# A nanobody against thioredoxin

The target is thioredoxin from Actinomycetaceae: MATLEITTENLQDTIEKNDIVFLDFWADWCPPCRAFGPVFEAASREHPEMVFGKVDTESQPALAAAFKITSIPTLVAFRGGKQVFAQPGALNAQGLGRVIAEVAQ

The starting binder is a nanobody: EVQLVESGGGLVQPGGSLRLSCTASGMIHLILDMGWYRQAPGNQRELAATIDFKGIIKYADSVKGRFTISRDKNTVYLQMNSLKPEDTAVYYCHLEVILSSDSPYDYWGQGTQVTVSS

Computed backbone of the complex, before any changes:
């Protein structure tokens, strides 16, 4: 699986040990999340040097609270251990590609 | 079970420097926030400096430009430069964490005395 499941136990290590990390906050009951999931997964295969993590807001309510997630899907990015991007909404492949390029520069 | 080990502090002349450290240990899943609050005699405890898991830093206005907070894993450091008598206080390490539950917990250190006097 190209994406990583993120929990309270592995979030800190993931963002500290990897230069660029994207987080997709999602849930099964969320139709826009189901549309975004394949876009996010495809990006993970195109960028093996980056970490693409999925945060299931149903099983990880503490993470949703810590990031103050009020709607899903929400995309968050970390670079160098610091949050540098957060945007609610389901991006298409072109939109996600643009965000990835901006975080990587 | 979480433990906090504080070090640093002491007596210094005005204009001097001190460095505080605080290390958290235990079965911690995620550190949400770490830093120092301070309490001078006769005053309420107030924020001095904190750093959260997103890398966001907060300083009290009275210490901006003089204090610098940094974190390395489970240890947080406070570099205190250009110290003034008004900085005299007990400095308490504060930790907000997620252990194994969904609710965060707060932990406080025993306190470290900082005295700025000529």
């Amino acid at each position: 699986m190209a994406t990583l499941e993120i929990t309270t136990e592995n979030l800190q290590d993931t963002i500290e040990k990897n230069d660029i990390v994207f987080l997709d906050f999602w849930a099964d009951w969320c139709p826009p999340c189901r549309a975004f999931g394949p876009v996010f997964e495809a990006a993970s295969r195109e960028h093996p040097e980056m970490v693409f993590g999925k945060v299931d807001t149903e099983s990880q309510p503490a993470l949703a609270a810590a990031f103050k997630i009020t709607s899903i899907p929400t995309l968050v990015a970390f670079r160098g251990g610091k949050q540098v991007f957060a945007q609610p909404g389901a991006l298409n492949a072109q939109g996600l590609g643009r965000v990835i390029a901006e975080v990587a520069q | 079970e979480v433990q906090l080990v504080e070090s640093g502090g002491g007596l210094v002349q005005p204009g001097g420097s001190l460095r505080l450290s605080c290390t958290a240990s235990g079965m911690i899943h995620l550190i949400l926030d770490m830093g120092w609050y301070r309490q001078a005699p006769g005053n309420q405890r107030e924020l001095a400096a904190t750093i959260d898991f997103k890398g966001i830093i907060k300083y009290a206005d009275s210490v901006k430009g003089r204090f610098t907070i940094s974190r390395d894993k489970n240890t947080v450091y406070l570099q205190m430069n250009s110290l003034k008598p008004e900085d005299t206080a007990v400095y308490y390490c504060h930790l907000e964490v997620i252990l194994s539950s969904d609710s965060p917990y707060d932990y406080w250190g025993q306190g470290t005395q900082v005295t700025v006097s000529s």

The site spans the target's helical residues Leu11, Gln12, Ile15, Glu16, Ala62, Ala66 and Phe67, with Thr8 and Glu9 in a loop and Phe78 and Gln83 on strands. All three nanobody binding loops, CDR1 to CDR3, face it. Numbering is sequential along each chain and follows no antibody scheme. Every structure and outcome here is computed, and none has been tested by experiment.

## The face around target Leu11 and Ala62

Are Ile31Tyr and Leu32Phe in CDR1, with Ile98Ser in CDR3, favourable for binding?

No, the prediction is strongly unfavourable. Ile31's backbone hydrogen-bonds to target Gln12, Leu32 grazes target Ala66, and Ile98 rests on target Thr8. The variant has no reliable placement, so its contacts are unknown. Two new rings may crowd CDR1, but the edits cannot be judged separately.

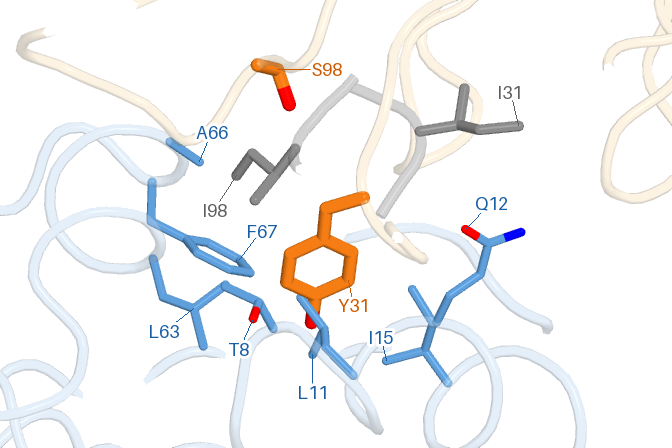
Ile31Tyr and Ile98Ser are overlaid on the earlier pose near target Thr8, Gln12 and Ala66, with old side chains gray, new ones orange and target residues blue. Dashes in these pictures mark polar contacts in a single prediction; the text follows the consensus of the predictions, so the two can differ.

If only improvements count, do Leu30Lys and Leu32Tyr in CDR1, with Phe53Trp in CDR2, qualify?

They don't; predicted binding drops sharply. Leu30 lies against target Leu11 and Gln12, and Phe53 against target Leu11, Ala66 and Phe67. No dependable complex emerges. Added charge and bulk could each disturb this largely nonpolar patch.

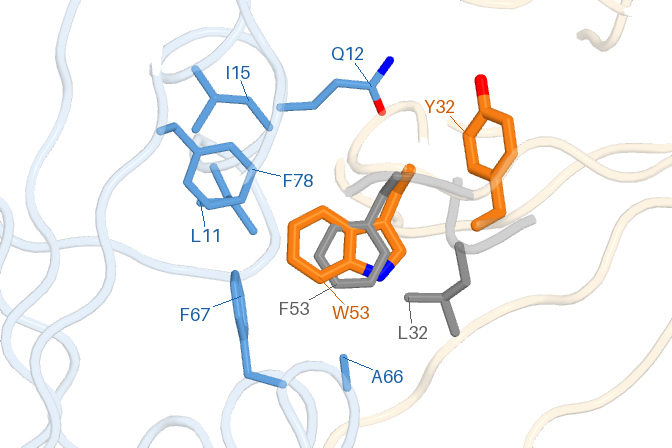
Phe53Trp and Leu32Tyr are overlaid on the earlier pose near target Leu11, Ala66 and Phe67.

Would Asp102Val in CDR3 hurt the binder's grip?

No, predicted binding holds steady. Valine touches target Pro61 and Ala62 just as aspartate does, which suggests this contact needs no charge. The starting design remains the running best.

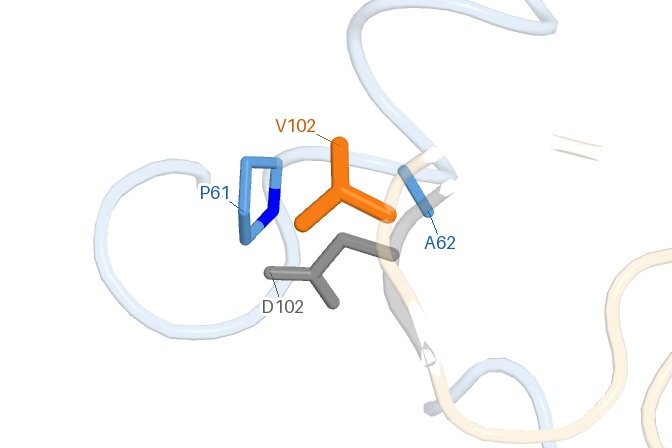
Asp102Val is shown beside target Pro61 and Ala62.

## CDR2 and its neighbouring contacts

Does the Phe53Arg variant hold the target more tightly?

Seemingly not; its modelled grip loosens greatly, and its position on the target becomes uncertain. Phenylalanine's ring suits the nonpolar side chains of target Leu11, Ala66 and Phe67. Arginine probably pays heavily for bringing a charge among them.

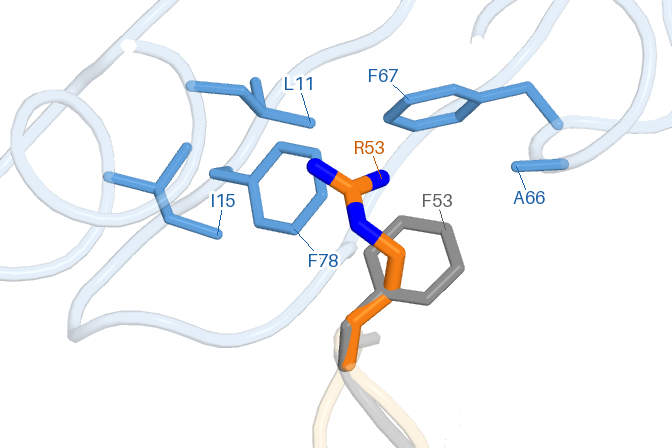
Phe53Arg is overlaid on the earlier pose near target Leu11, Ala66 and Phe67.

How does His29Asn in CDR1, with Lys54Gln and Lys58Asn in CDR2, stack up against the running best?

It is roughly level in predicted binding and is not kept. Asn29 still touches target Thr8 and Glu9 but lacks histidine's hydrogen bond to Thr8. Gln54 keeps the backbone pairing with target Gln83 and adds a hydrogen bond to it, while losing contact with target Phe67. Position 58 has no lasting contact either way. Gains and losses may cancel.

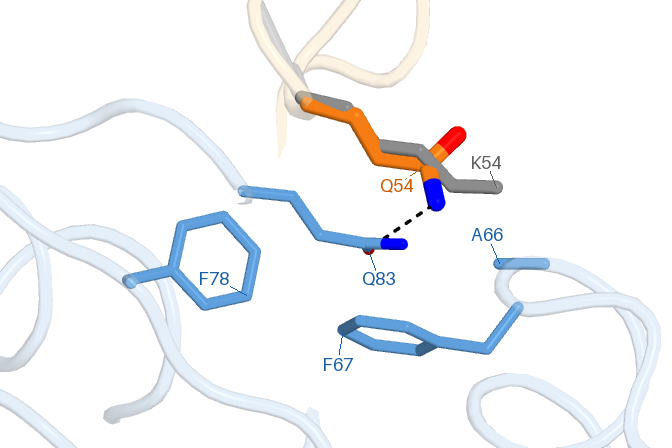
Lys54Gln is shown with target Phe67, Phe78 and Gln83.

Would Ile31Leu hurt how this binder sticks?

Yes, it is predicted to hurt badly, leaving no trustworthy pose. The contacts don't explain this, since Ile31 bonds to target Gln12 through its backbone. Isoleucine's branching close to the backbone may help hold CDR1 in shape.

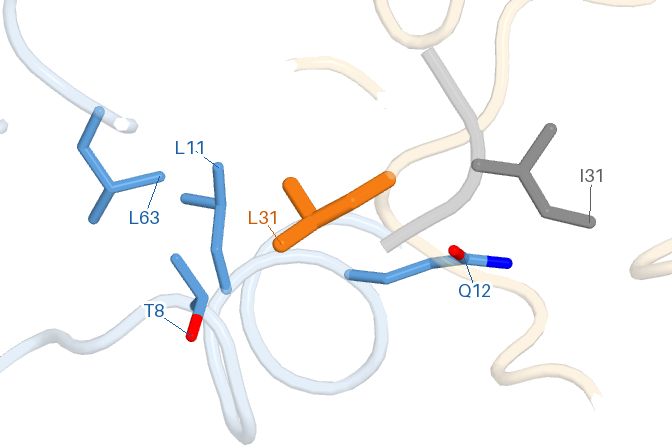
Ile31Leu is overlaid on the earlier pose near target Thr8, Leu11 and Gln12.

Are Ile31Tyr, Phe53Ile and Asp102Ser together a favourable change?

No, they are computed to be far worse. The model cannot settle on a complex after these changes to the residues facing target Gln12, Phe67 and Pro61, respectively. Isoleucine stays nonpolar but lacks Phe53's flat ring. Ile31 is sensitive too, so no single edit takes the blame.

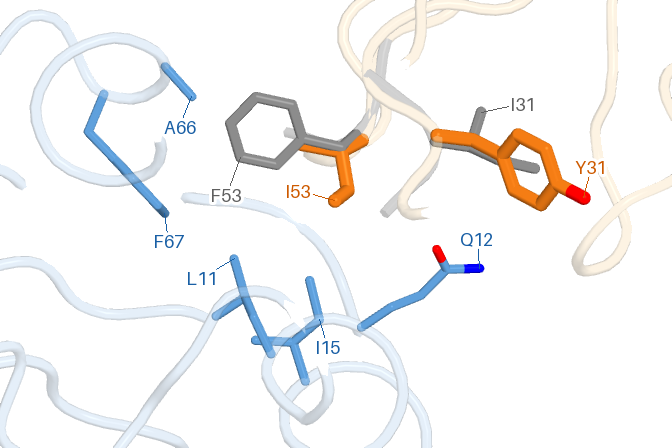
Phe53Ile and Ile31Tyr are overlaid on the earlier pose near target Leu11, Gln12 and Phe67.

Does Ile98Tyr in CDR3 qualify as an improvement?

It doesn't; expected binding goes down. Tyrosine touches target Ala62 and gives up isoleucine's contact with target Thr8. A compact, branched hydrocarbon appears to fit beside threonine better than a long ring does.

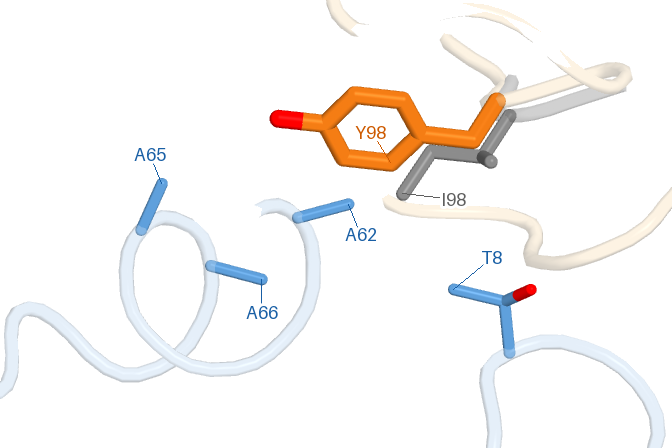
Ile98Tyr is shown with target Thr8, Ala62 and Ala66.

Would Ile31Asn, Phe53Met and Lys54Phe weaken the grip?

Yes, the predicted loss is large. The original residues meet target Gln12, the Leu11–Phe67 patch and Gln83, whereas the variant finds no convincing placement. A changed CDR1 shape or poorer CDR2 fit could be responsible. The starting design is still the running best.

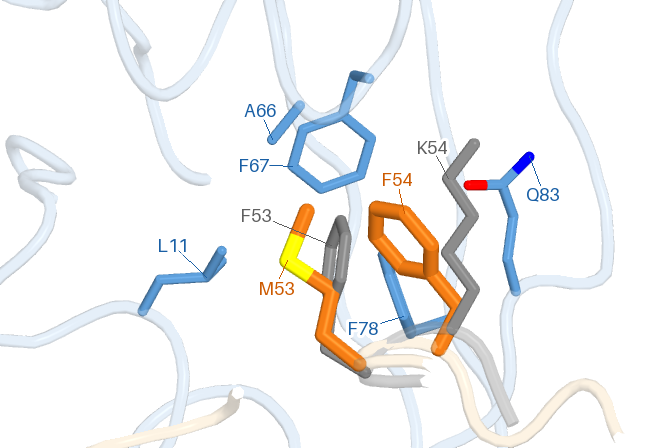
Lys54Phe and Phe53Met are overlaid on the earlier pose near target Leu11, Phe67 and Gln83.

## CDR3 and the target's helices

Does the Ser103Arg variant hold on more tightly?

Seemingly yes; modelled binding improves, and it becomes the running best. Neither side chain at this CDR3 position makes steady contact with the target, so contacts don't explain the gain. Loop shape or longer-range attraction to acidic target residues might contribute.

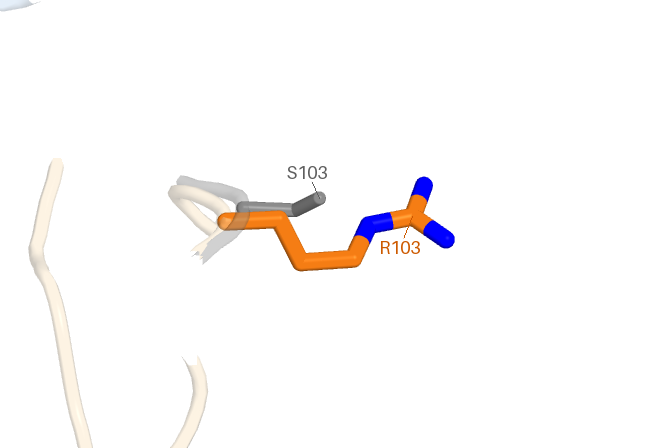
Ser103Arg is shown with no target residue close enough to draw.

How does Leu30Phe in CDR1 compare with the running best?

It falls behind in predicted binding. Phenylalanine touches target Leu11 and Gln12, as leucine does, while the binder's Phe53 trades target Leu11 for Phe78. In this setting, the larger ring seems to rearrange the packing without reaching a new partner itself.

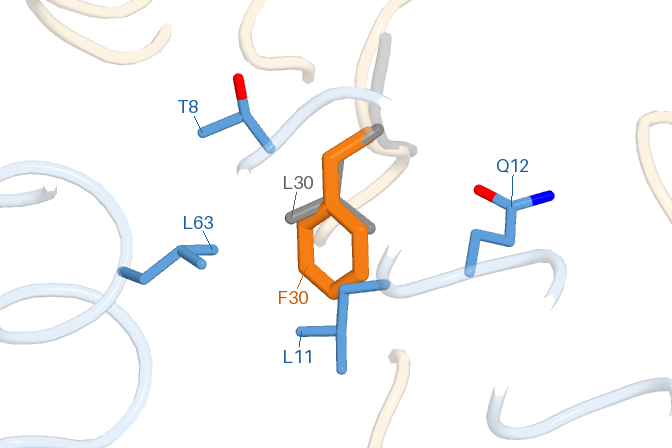
Leu30Phe is shown with target Thr8, Leu11 and Gln12.

Would Ile98Lys hurt how the binder sticks?

Yes, it is expected to hurt a great deal, and the pose becomes unreliable. A flexible, charged chain replaces the hydrocarbon against target Thr8. Together with the tyrosine result, this suggests that position 98 needs both compact shape and nonpolar character.

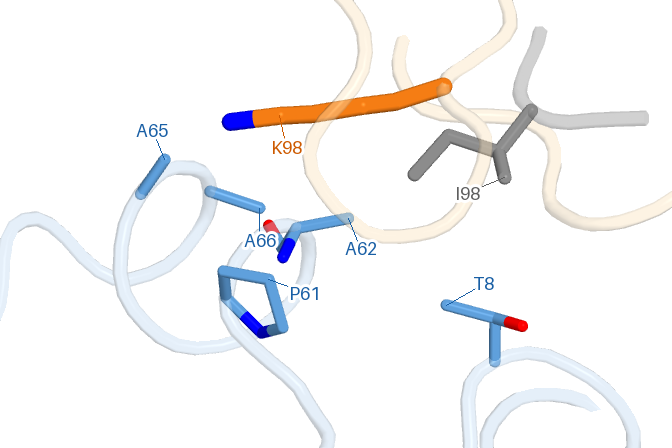
Ile98Lys is overlaid on the earlier pose near target Thr8, Pro61 and Ala62.

Is Pro104Thr in CDR3 a favourable change?

Yes, it is predicted to be favourable and joins Ser103Arg in the running best. Position 104 has no steady target contact before or after, but the binder's Asp102 now touches and hydrogen-bonds to target Thr8. Removing proline's constraint on the backbone may let the loop settle differently.

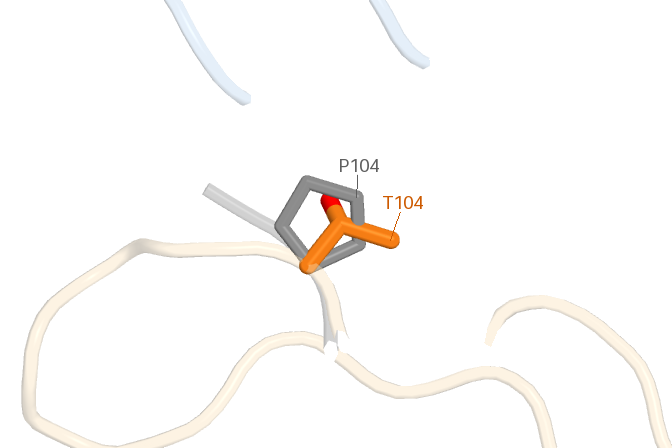
Pro104Thr is shown with no target residue close enough to draw.

Do Leu30Phe, Lys54Gln and Tyr105Ala, one in each loop, qualify as an improvement?

They do; computed binding goes up, and all three are carried forward. Phe30 reaches target Ile15 as well as Leu11 and Gln12. Gln54 again gives up target Phe67 and adds a hydrogen bond to target Gln83, as suits two amides. Position 105 has no lasting contact with either side chain.

Elsewhere in the binder, Phe53 gains target Phe78, Ser101 pairs backbone to backbone with target Ala62, and Asp102 lets go of target Thr8. Leu30Phe alone lowered predicted binding on an earlier design, so its value may depend on its surroundings. No one edit can be credited.

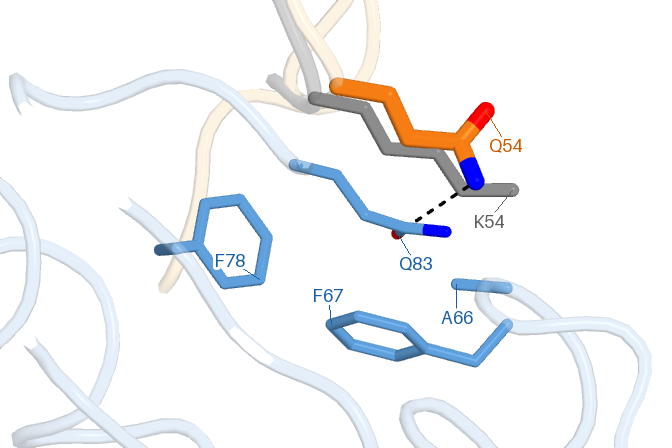
Lys54Gln is shown with target Ala66, Phe67, Phe78 and Gln83.

## Around target Thr8

Would His29Asn on its own hurt the grip?

Yes, it weakens predicted binding. Asn29 stays against target Thr8 and Glu9 but loses the hydrogen bond to Thr8, perhaps because it is shorter than histidine. New contacts from binder Ile31 to target Gln12 and binder Ser101 to target Gln60 apparently don't compensate. The same loss may have been masked in the earlier round with three edits.

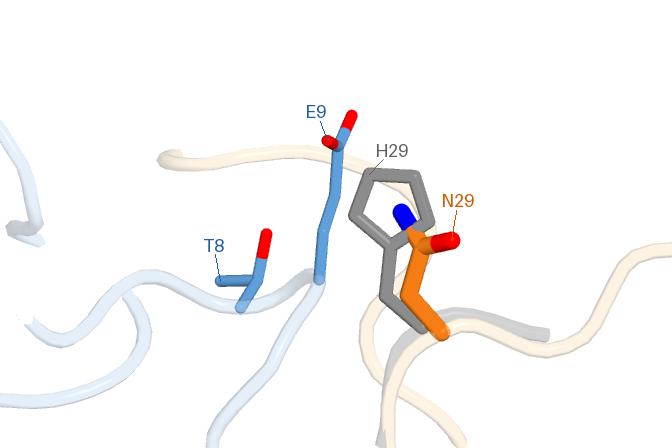
His29Asn is shown beside target Thr8 and Glu9.

Does the Ser101Asp variant hold on more tightly?

Seemingly not; its modelled grip stays similar, and the edit is not kept. This CDR3 position loses its backbone bond to target Ala62, while the binder's Asp102 regains its contact and hydrogen bond with target Thr8. The loop appears to swap one foothold for another.

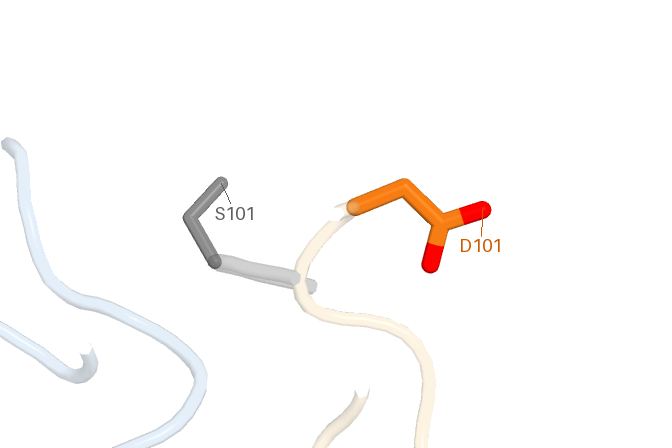
Ser101Asp is shown with the old binder laid onto the new pose and no target residue close enough to draw.

How do His29Tyr, Phe53Ser and Ile98Asp stack up against the running best?

They are far behind in predicted binding. His29 bonds to target Thr8, Phe53 lies on target Ala66, Phe67 and Phe78, and Ile98 by now touches target Thr8 and Ala62. The variant yields no credible pose. Making two nonpolar anchors polar is a plausible cause, though the three effects are not separated.

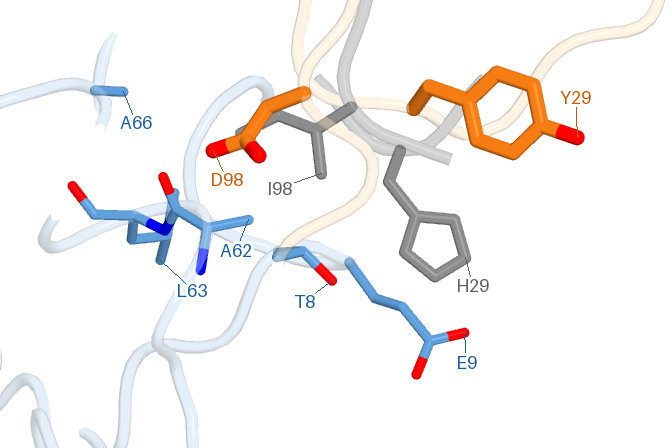
His29Tyr and Ile98Asp are overlaid on the earlier pose near target Thr8, Glu9 and Ala62.

## What this target wants from a binder

The overall best carries Leu30Phe, Lys54Gln, Ser103Arg, Pro104Thr and Tyr105Ala. It is predicted to bind far better than the start, with a confidently modelled interface.

Its sequence is: EVQLVESGGGLVQPGGSLRLSCTASGMIHFILDMGWYRQAPGNQRELAATIDFQGIIKYADSVKGRFTISRDKNTVYLQMNSLKPEDTAVYYCHLEVILSSDRTADYWGQGTQVTVSS

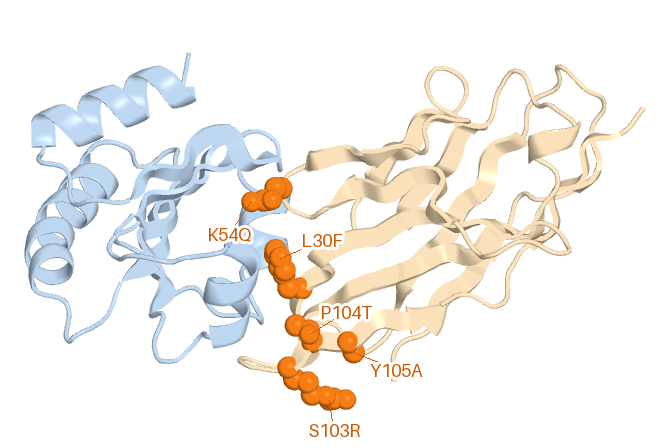
The final complex has the target in pale blue, the binder in pale orange and the side chains that differ from the start as orange spheres.

The predictions favor a nonpolar core: binder Phe53 on target Ala66, Phe67 and Phe78, and compact Ile98 on target Thr8 and Ala62. Binder position 30 suits a nonpolar side chain against target Leu11 and Gln12, with phenylalanine reaching Ile15 and coming out ahead only alongside other edits.

Around that core, they favor hydrogen bonds from binder His29 to target Thr8, Ile31's backbone to target Gln12, and position 54 to target Gln83. Framework Arg71, never varied, bonds to target Gln12 and forms a salt bridge with target Glu16. CDR3 tolerates the edits tried at 101 and 102, and benefits from Arg103 and Thr104, which make no steady target contact.

The predictions argue against charge at binder positions 53 and 98, a large ring at 98, asparagine at 29, and replacing Ile31, even with leucine.